Interviewer: How does the starting design sit on its target, a DUF2508 family protein from Amedibacillus dolichus?

The target sequence is: MLTLSAETKALLQSYEADLRTLDQQLSKVEQLIAQGMEKEELSYMKLHIRYMKEHIQNQRRCCLSML

The starting antibody Fv is: VH: QVQLVQSGAEVKKPGSSVKVSCKASGGTFSDSVISWVRQAPGQGLEWMGGIDLKRGTINYAQKFQGRVTITADESTSTAYMELSSLRSEDTAVYYCARGGPYGFSNALDYWGRGTLVTVSS VL: DIQMTQSPSTLSASVGDRVTITCRASEGIKFSLAWYQQKPGKAPKLLIYKAFLLQSGVPSRFSGSRSGTEFTLTISSLQPDDFATYYCQQDKSTPYTFGGGTKVEIK

Here is the predicted structure of the unmutated complex.
Amino acid sequence: MLTLSAETKALLQSYEADLRTLDQQLSKVEQLIAQGMEKEELSYMKLHIRYMKEHIQNQRRCCLSML
Amino acid sequence: QVQLVQSGAEVKKPGSSVKVSCKASGGTFSDSVISWVRQAPGQGLEWMGGIDLKRGTINYAQKFQGRVTITADESTSTAYMELSSLRSEDTAVYYCARGGPYGFSNALDYWGRGTLVTVSS
Amino acid sequence: DIQMTQSPSTLSASVGDRVTITCRASEGIKFSLAWYQQKPGKAPKLLIYKAFLLQSGVPSRFSGSRSGTEFTLTISSLQPDDFATYYCQQDKSTPYTFGGGTKVEIK
Repeated sequence: MLTLSAETKALLQSYEADLRTLDQQLSKVEQLIAQGMEKEELSYMKLHIRYMKEHIQNQRRCCLSML
Repeated sequence: QVQLVQSGAEVKKPGSSVKVSCKASGGTFSDSVISWVRQAPGQGLEWMGGIDLKRGTINYAQKFQGRVTITADESTSTAYMELSSLRSEDTAVYYCARGGPYGFSNALDYWGRGTLVTVSS
Repeated sequence: DIQMTQSPSTLSASVGDRVTITCRASEGIKFSLAWYQQKPGKAPKLLIYKAFLLQSGVPSRFSGSRSGTEFTLTISSLQPDDFATYYCQQDKSTPYTFGGGTKVEIK
């Protein structure tokens, strides 16, 4: 029977919070691009945010695999 | 997990030099950008200089040009900052810090705990 | 060199208050602006990079914004853990200069 420790629950919750924040930031960058602001720099920022999401998802997957 | 471990506190006389070390663990040292930031008692943060190990470049703030030398030893994953011709106003905590959250920016995402350097007669 | 003018130098606030801190760059830096939190006796902690991207583990009550060369850090509802000194830093070009700091104190 798998029982999540308080530390593990907190870590997973932090990953989920980070992912929600990154989604909000991606939406904001897309809005700024649509307004015609500094498209090249914002496009690079978009790639970074997507990289960060993949990184956090991988950390969460690794954490879950240890259960 | 990136960790930066700095050398211990030092007491120095005016006119002498100090060399502070910053040993990195975790991550890849050779791709690092290491900055040195000081803070005098009760004062703000002051960027002194940094070394970009991937590009092999070193930059100093003009205020410290000629007195500061930043080096690194990749075999020990250690960066160094040496400040010469010390004066009492150089009394400060000296931080090393690693730039580039996820390689994207030059913001300083990991900091050493600081090295107090006291310059007194 | 790019100068960072930070205001106010000191701010008194109560738990629950909305807190706003401002930095102005002396020239264009696009989004190359970071915010740090520092408590007495501790190293600074990165809160925000690229003007509005939250560092991992930083609570969502912290946010950053930009209008031209003016940058703002906002704490939507101040918590006891947020009484600290805050610094902005431009990281577009060396020397990577800091603002003068804003001490957020309990009212």

Designer: The structures and outcomes here are all computed, so real binding may differ. Numbering runs sequentially along each chain, not by an antibody scheme.

The Fv lies across a mostly helical surface. In CDR-H3, heavy-chain Tyr102 and Phe104 cover the target from Tyr44 to His55. Light-chain CDR-L1 meets the region around target Glu41, while CDR-L2 reaches from target Met45 across to Gln25 and Asp18. The light-chain framework also takes part: its Tyr49 hydrogen-bonds to target His48, and its Arg66 forms a salt bridge with target Glu38.

Interviewer: Does heavy-chain Y102L with light-chain K30H+K50M+F52I bind more tightly or more loosely than this starting reference?

Designer: Far more loosely, by prediction, and with no reliable pose. Methionine cannot keep the salt bridge from light-chain Lys50 to target Glu41, and two interface rings give way to smaller side chains. Any of these could contribute.

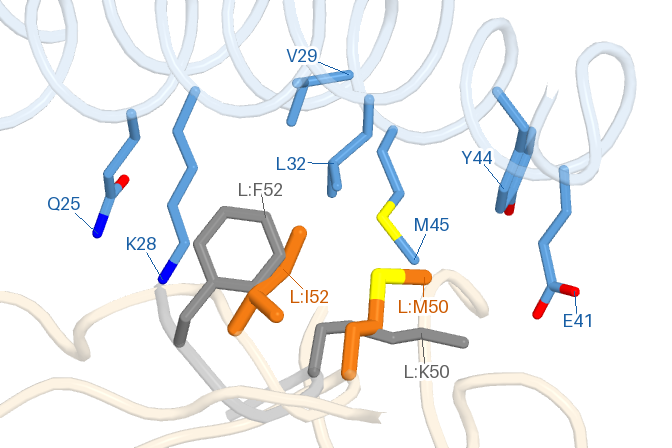
Light-chain F52I+K50M near target Gln25, Glu41 and Met45, with old side chains gray, new ones orange and target residues blue. Throughout, dashed lines are the polar contacts of just the one model drawn; the description keeps to bonds found in a majority of the models.

Interviewer: Judge heavy-chain F104W with light-chain F52Y+L54F: does binding drop?

Designer: Yes, predicted binding drops. Heavy-chain Trp104 gains a hydrogen bond to target His48 but leaves Tyr44, and light-chain Tyr52 shifts from target Val29 and Met45 toward Leu32. Light-chain Tyr49 also loses its hold on target His48, so the larger rings may be displacing their neighbours.

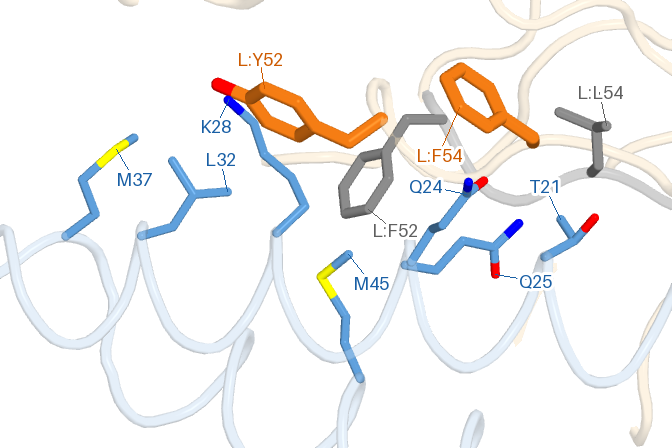
Light-chain F52Y+L54F with target Thr21, Gln25, Lys28 and Leu32.

Interviewer: Would binding be better or worse after heavy-chain Y102F+F104V with light-chain F52W?

Designer: Better, the prediction says, and this design becomes the reference. Heavy-chain Phe102 adds target Tyr51, although the smaller valine no longer reaches target Met45. Light-chain Trp52 lies against target Gln25, Lys28, Val29 and Met45, and the backbone hydrogen bond to Gln25 passes to light-chain Leu54. No single change can take the credit.

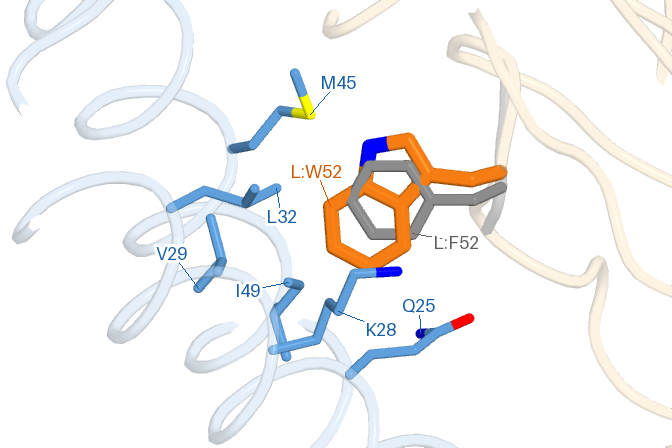
Light-chain F52W with target Gln25, Lys28, Val29 and Met45.

Interviewer: Is heavy-chain F102L with light-chain K30D+L53M bad news for binding?

Designer: Yes, modelled binding suffers badly, and the placement is uncertain. Light-chain Asp30 would bring negative charge near target Glu38 and Glu41, while heavy-chain Leu102 lacks the ring that rests on target Tyr51 and His55. Repulsion and lost packing are both plausible.

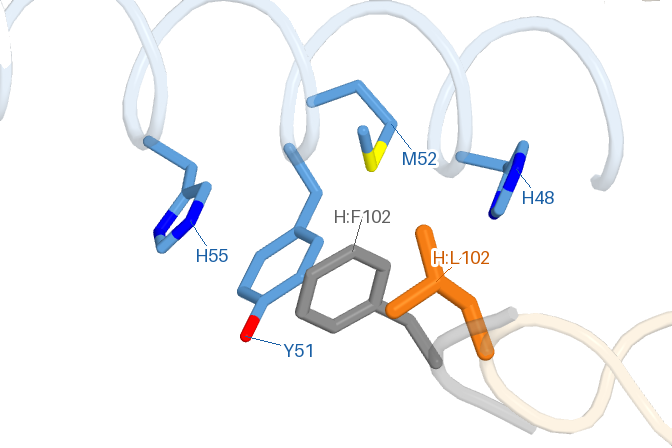
Heavy-chain F102L with target His48, Tyr51, Met52 and His55.

Interviewer: What does heavy-chain P101A do to the strength of the complex?

Designer: Nothing notable is predicted. This CDR-H3 proline only grazes target His48, and alanine makes no lasting contact, so there seems little to lose. The reference keeps proline.

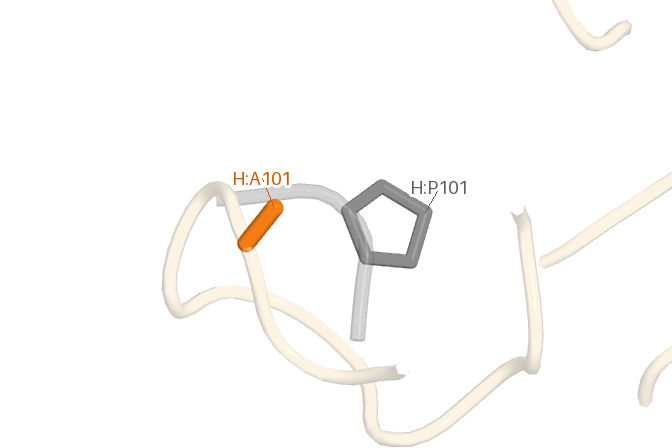
Heavy-chain P101A, with the old binder laid onto the new pose and no target residue close enough to draw.

Interviewer: Does heavy-chain V104F bind more tightly or more loosely?

Designer: More tightly than the reference, as computed, so it is carried forward. Valine touches target Tyr44 and His48, and the restored phenylalanine reaches Met45 as well. The ring probably fills this patch better, which suggests the earlier gain comes in spite of valine.

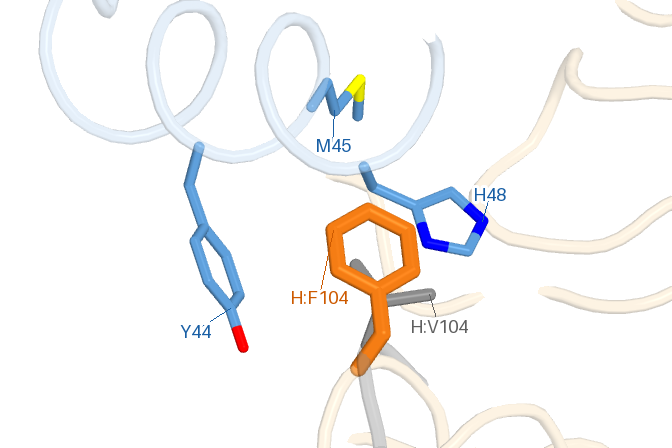
Heavy-chain V104F with target Tyr44, Met45 and His48.

Interviewer: Judge light-chain Y49I+L53I+L54A+S56K: does binding drop?

Designer: Yes, it is expected to drop steeply, and no dependable pose emerges. Isoleucine cannot make tyrosine's hydrogen bond to target His48, and alanine offers target Thr21 less surface than leucine. These are possible causes, but the changes cannot be separated here.

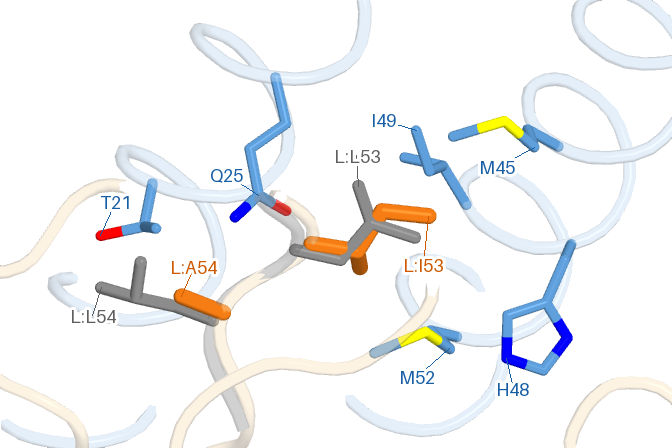
Light-chain L53I+L54A with target Thr21, Gln25 and Ile49.

Interviewer: Would binding be better or worse after light-chain Y49N alone?

Designer: Far worse, according to the prediction. Tyrosine both packs against target His48 and hydrogen-bonds to it, whereas asparagine holds no steady contact. Light-chain Leu54 also loses its backbone bond to target Gln25, though light-chain Ser56 gains a bond to target Asp18. Asparagine is polar but apparently too short for this framework position.

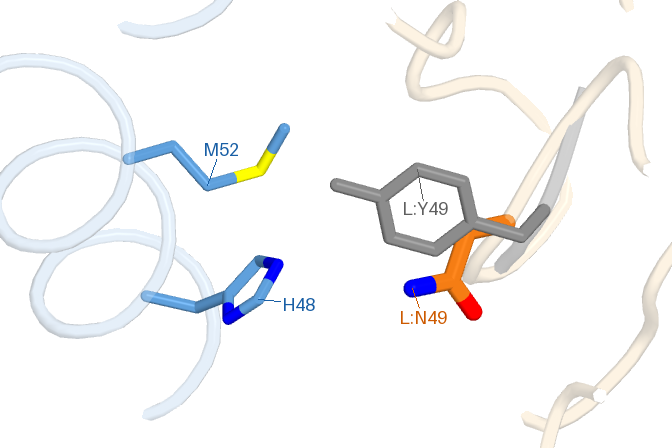
Light-chain Y49N with target His48 and Met52.

Interviewer: Is light-chain F31D+L53I+L54F+S56R bad news?

Designer: Yes, predicted binding suffers greatly, with no trustworthy pose to inspect. In the reference, light-chain Phe31 covers target Leu42 and Met45 beside Glu38 and Glu41. Aspartate would remove that hydrophobic cover and put like charges together, though the other changes may also hurt.

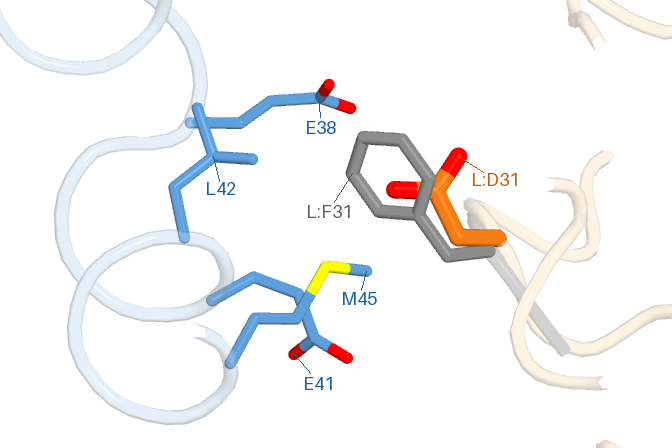
Light-chain F31D, laid onto the earlier design's pose, with target Glu38, Glu41, Leu42 and Met45.

Interviewer: What does light-chain L54F alone do to the complex?

Designer: It weakens it, in the model. Like leucine, phenylalanine touches target Thr21 and keeps the backbone bond to Gln25, and light-chain Ser56 even gains a hydrogen bond to target Asp18. The contacts do not explain the loss.

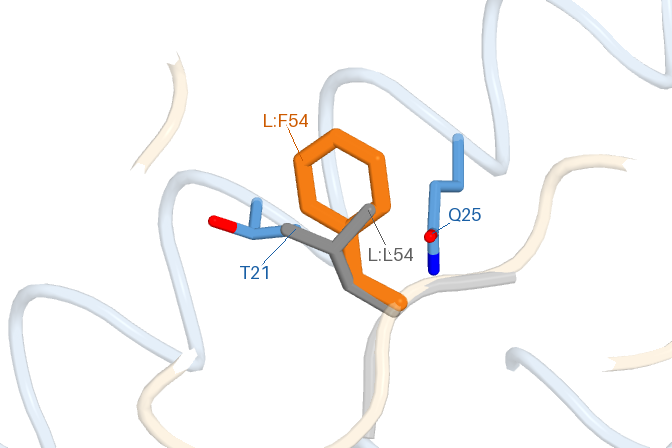
Light-chain L54F with target Thr21 and Gln25.

Interviewer: Does light-chain F31G+W52F+L54P bind more tightly or more loosely?

Designer: Much more loosely, by prediction, and without a settled pose. Glycine removes the ring over target Leu42 and Met45, phenylalanine offers less surface than tryptophan near target Lys28, and proline could distort the CDR-L2 backbone where it bonds to target Gln25.

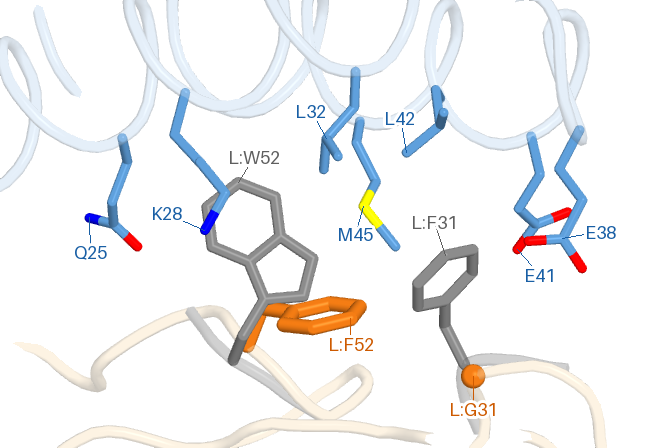
Light-chain W52F+F31G, laid onto the earlier design's pose, with target Gln25, Lys28, Leu42 and Met45.

Interviewer: Judge heavy-chain D31S+R55K with light-chain F31Y+S56T: does binding drop?

Designer: No, computed binding climbs, and all four changes enter the reference. Light-chain Tyr31 keeps the ring against target Glu41, Leu42 and Met45 and adds a hydrogen bond to Glu38. Light-chain Thr56, with its extra methyl group, rests on target Asp18 and Ile56, which serine only brushes. Light-chain Leu54 gives up its backbone bond to target Gln25. Neither heavy-chain position holds a target contact before or after, so the light-chain pair is the likelier source, though neither is isolated.

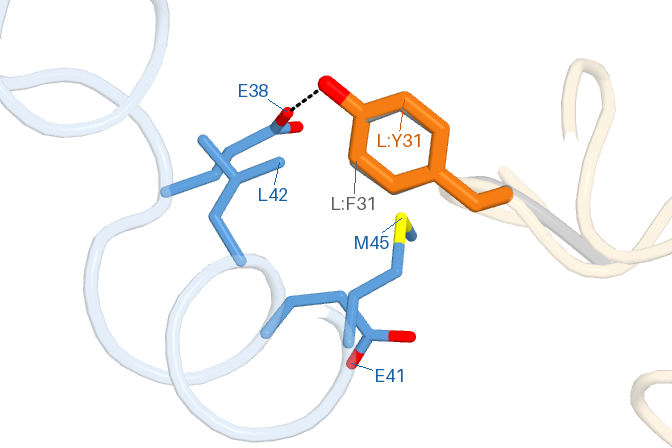
Light-chain F31Y with target Glu38, Glu41, Leu42 and Met45.

Interviewer: Better or worse after heavy-chain P101Y+F102V+F104H with light-chain Y31M?

Designer: Much worse is the expectation, and the binding geometry is unresolved. Valine removes the ring facing target Met52, histidine makes the contact with target Met45 more polar, and methionine lacks a hydroxyl for target Glu38. The damage may be shared among them.

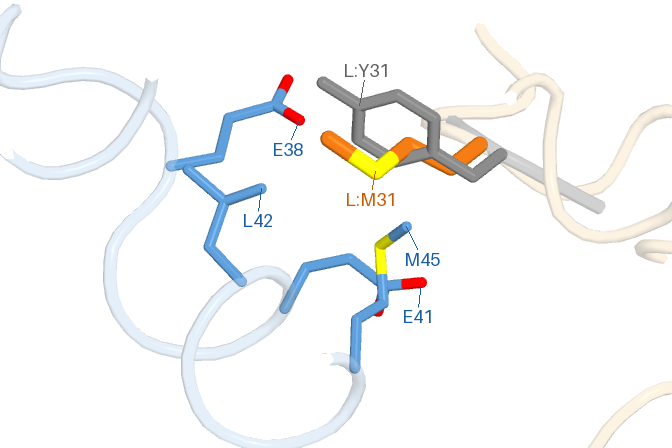
Light-chain Y31M with target Glu38, Glu41, Leu42 and Met45.

Interviewer: Is heavy-chain F102W+F104L with light-chain Y49K+L54I bad news?

Designer: Yes, predicted binding falls a long way. Heavy-chain Trp102 gains a backbone bond to target Tyr44 but leaves Met52 and His55, and light-chain Lys49 hardly reaches target His48. Heavy-chain Leu104 and light-chain Ile54 keep their predecessors' partners, so suspicion falls more on the tryptophan and lysine.

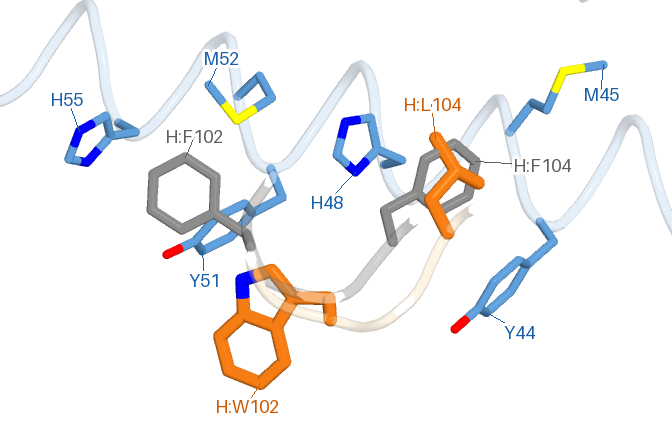
Heavy-chain F102W+F104L with target Tyr44, Met45, His48 and Tyr51.

Interviewer: What does heavy-chain P101H+F102Y+F104R with light-chain L54Q do to the complex?

Designer: It weakens it greatly, as modelled. Heavy-chain Tyr102 touches target His48 instead of Tyr51, Met52 and His55, heavy-chain Arg104 retains only target Tyr44, and the new histidine finds no steady partner. Light-chain Gln54 still meets target Thr21, so the likely trouble is CDR-H3 losing much of its packing.

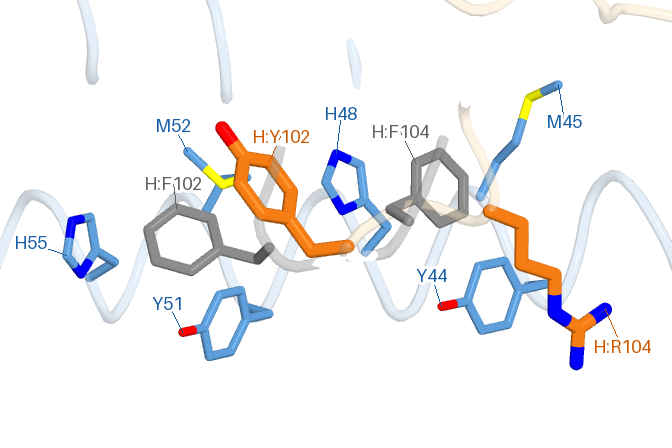
Heavy-chain F102Y+F104R with target Tyr44, His48, Met52 and His55.

Interviewer: Does light-chain Y31F+L53Y+L54V bind more tightly or more loosely?

Designer: Far more loosely in the prediction, which finds no convincing pose. Light-chain Leu53 normally nestles among target Gln25, Met45 and Ile49, where tyrosine may be too bulky. Phenylalanine also forfeits the bond to target Glu38, and valine has less reach toward target Thr21.

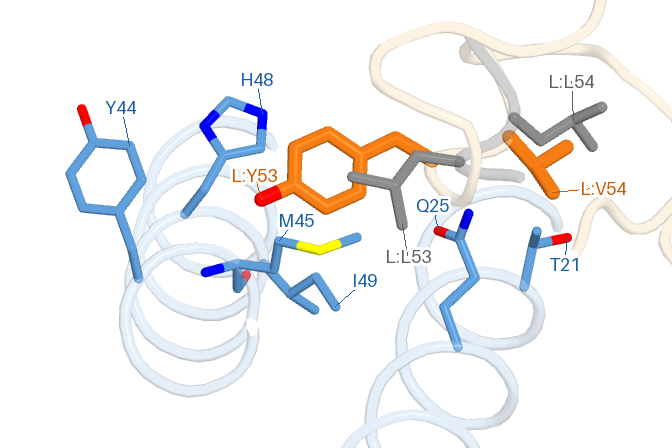
Light-chain L53Y+L54V with target Thr21, Gln25, Met45 and Ile49.

Interviewer: Judge heavy-chain F102Y with light-chain L53I+T56S: does binding drop?

Designer: Yes, it is predicted to drop, even though heavy-chain Tyr102 adds a hydrogen bond to target His55. Light-chain Ile53, which branches closer to the backbone than leucine, keeps target Ile49 but loses Gln25 and Met45. Light-chain Ser56 only skims target Asp18 and Ile56. Thinner CDR-L2 packing is a reasonable explanation.

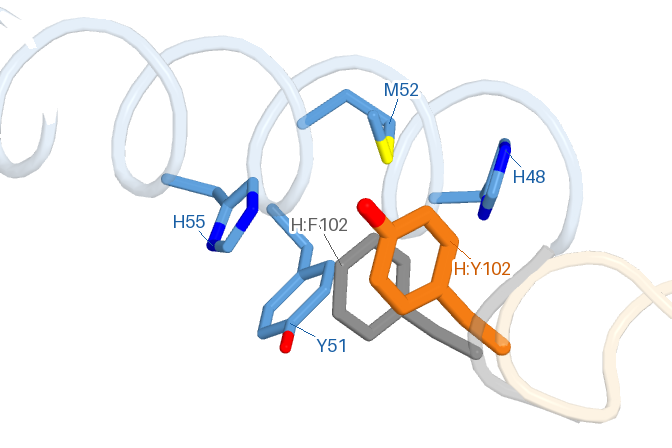
Heavy-chain F102Y with target His48, Tyr51, Met52 and His55.

Interviewer: Would binding be better or worse after heavy-chain F102Y alone?

Designer: Neither; it is expected to be similar, and the reference keeps phenylalanine. Both rings cover target Tyr51, Met52 and His55, although light-chain Thr56 slips off target Ile56 here. This points to the light-chain changes as the cause of the previous design's loss. It also hints that light-chain F52W matters more than heavy-chain Y102F in the design that introduces both.

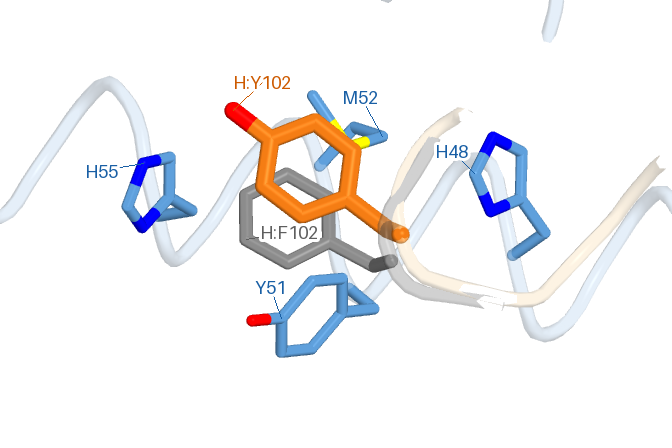
Heavy-chain F102Y as a single change, with target His48, Tyr51, Met52 and His55.

Interviewer: Which design comes out best overall?

Designer: The one carrying heavy-chain D31S+R55K+Y102F and light-chain F31Y+F52W+S56T. It is predicted to bind far better than the start, with a confidently modelled interface.

Its sequence is: VH: QVQLVQSGAEVKKPGSSVKVSCKASGGTFSSSVISWVRQAPGQGLEWMGGIDLKKGTINYAQKFQGRVTITADESTSTAYMELSSLRSEDTAVYYCARGGPFGFSNALDYWGRGTLVTVSS VL: DIQMTQSPSTLSASVGDRVTITCRASEGIKYSLAWYQQKPGKAPKLLIYKAWLLQTGVPSRFSGSRSGTEFTLTISSLQPDDFATYYCQQDKSTPYTFGGGTKVEIK

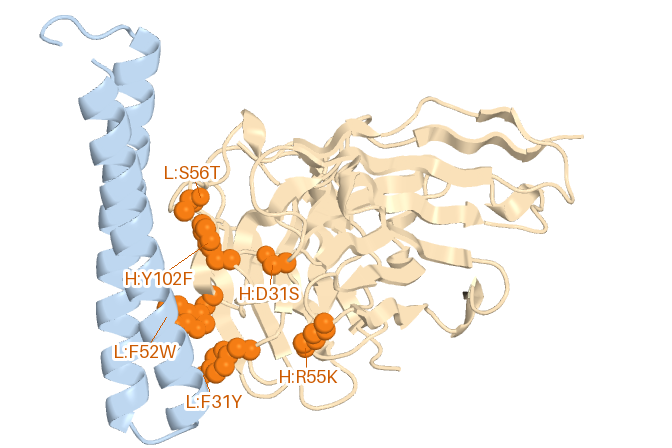
The whole final complex, with the target pale blue, the binder pale orange and side chains that differ from the start as orange spheres.

Interviewer: What does this target want from a binder?

Designer: The predictions favor aromatic rings along the target helix that carries Met45, His48 and Met52. Single changes give the clearest evidence: light-chain Tyr49, packing and hydrogen-bonding at target His48, far outperforms asparagine, and heavy-chain Phe104, reaching target Met45, outperforms valine. Heavy-chain position 102 accepts phenylalanine or tyrosine, while light-chain position 54 prefers leucine to phenylalanine.

Combined changes suggest, less firmly, light-chain Tyr31 for the hydrophobic patch edged by target Glu38, light-chain Trp52 for broad packing, and light-chain Leu53 and Thr56 for a close fit. The best design also keeps the salt bridges from light-chain Lys50 and Arg66 to target Glu41 and Glu38.

The predictions argue against replacing the contacting rings with small or charged side chains, and probably against acidic residues near those target glutamates. Extra bulk or another hydrogen bond is no assurance of a gain, particularly when existing packing is lost.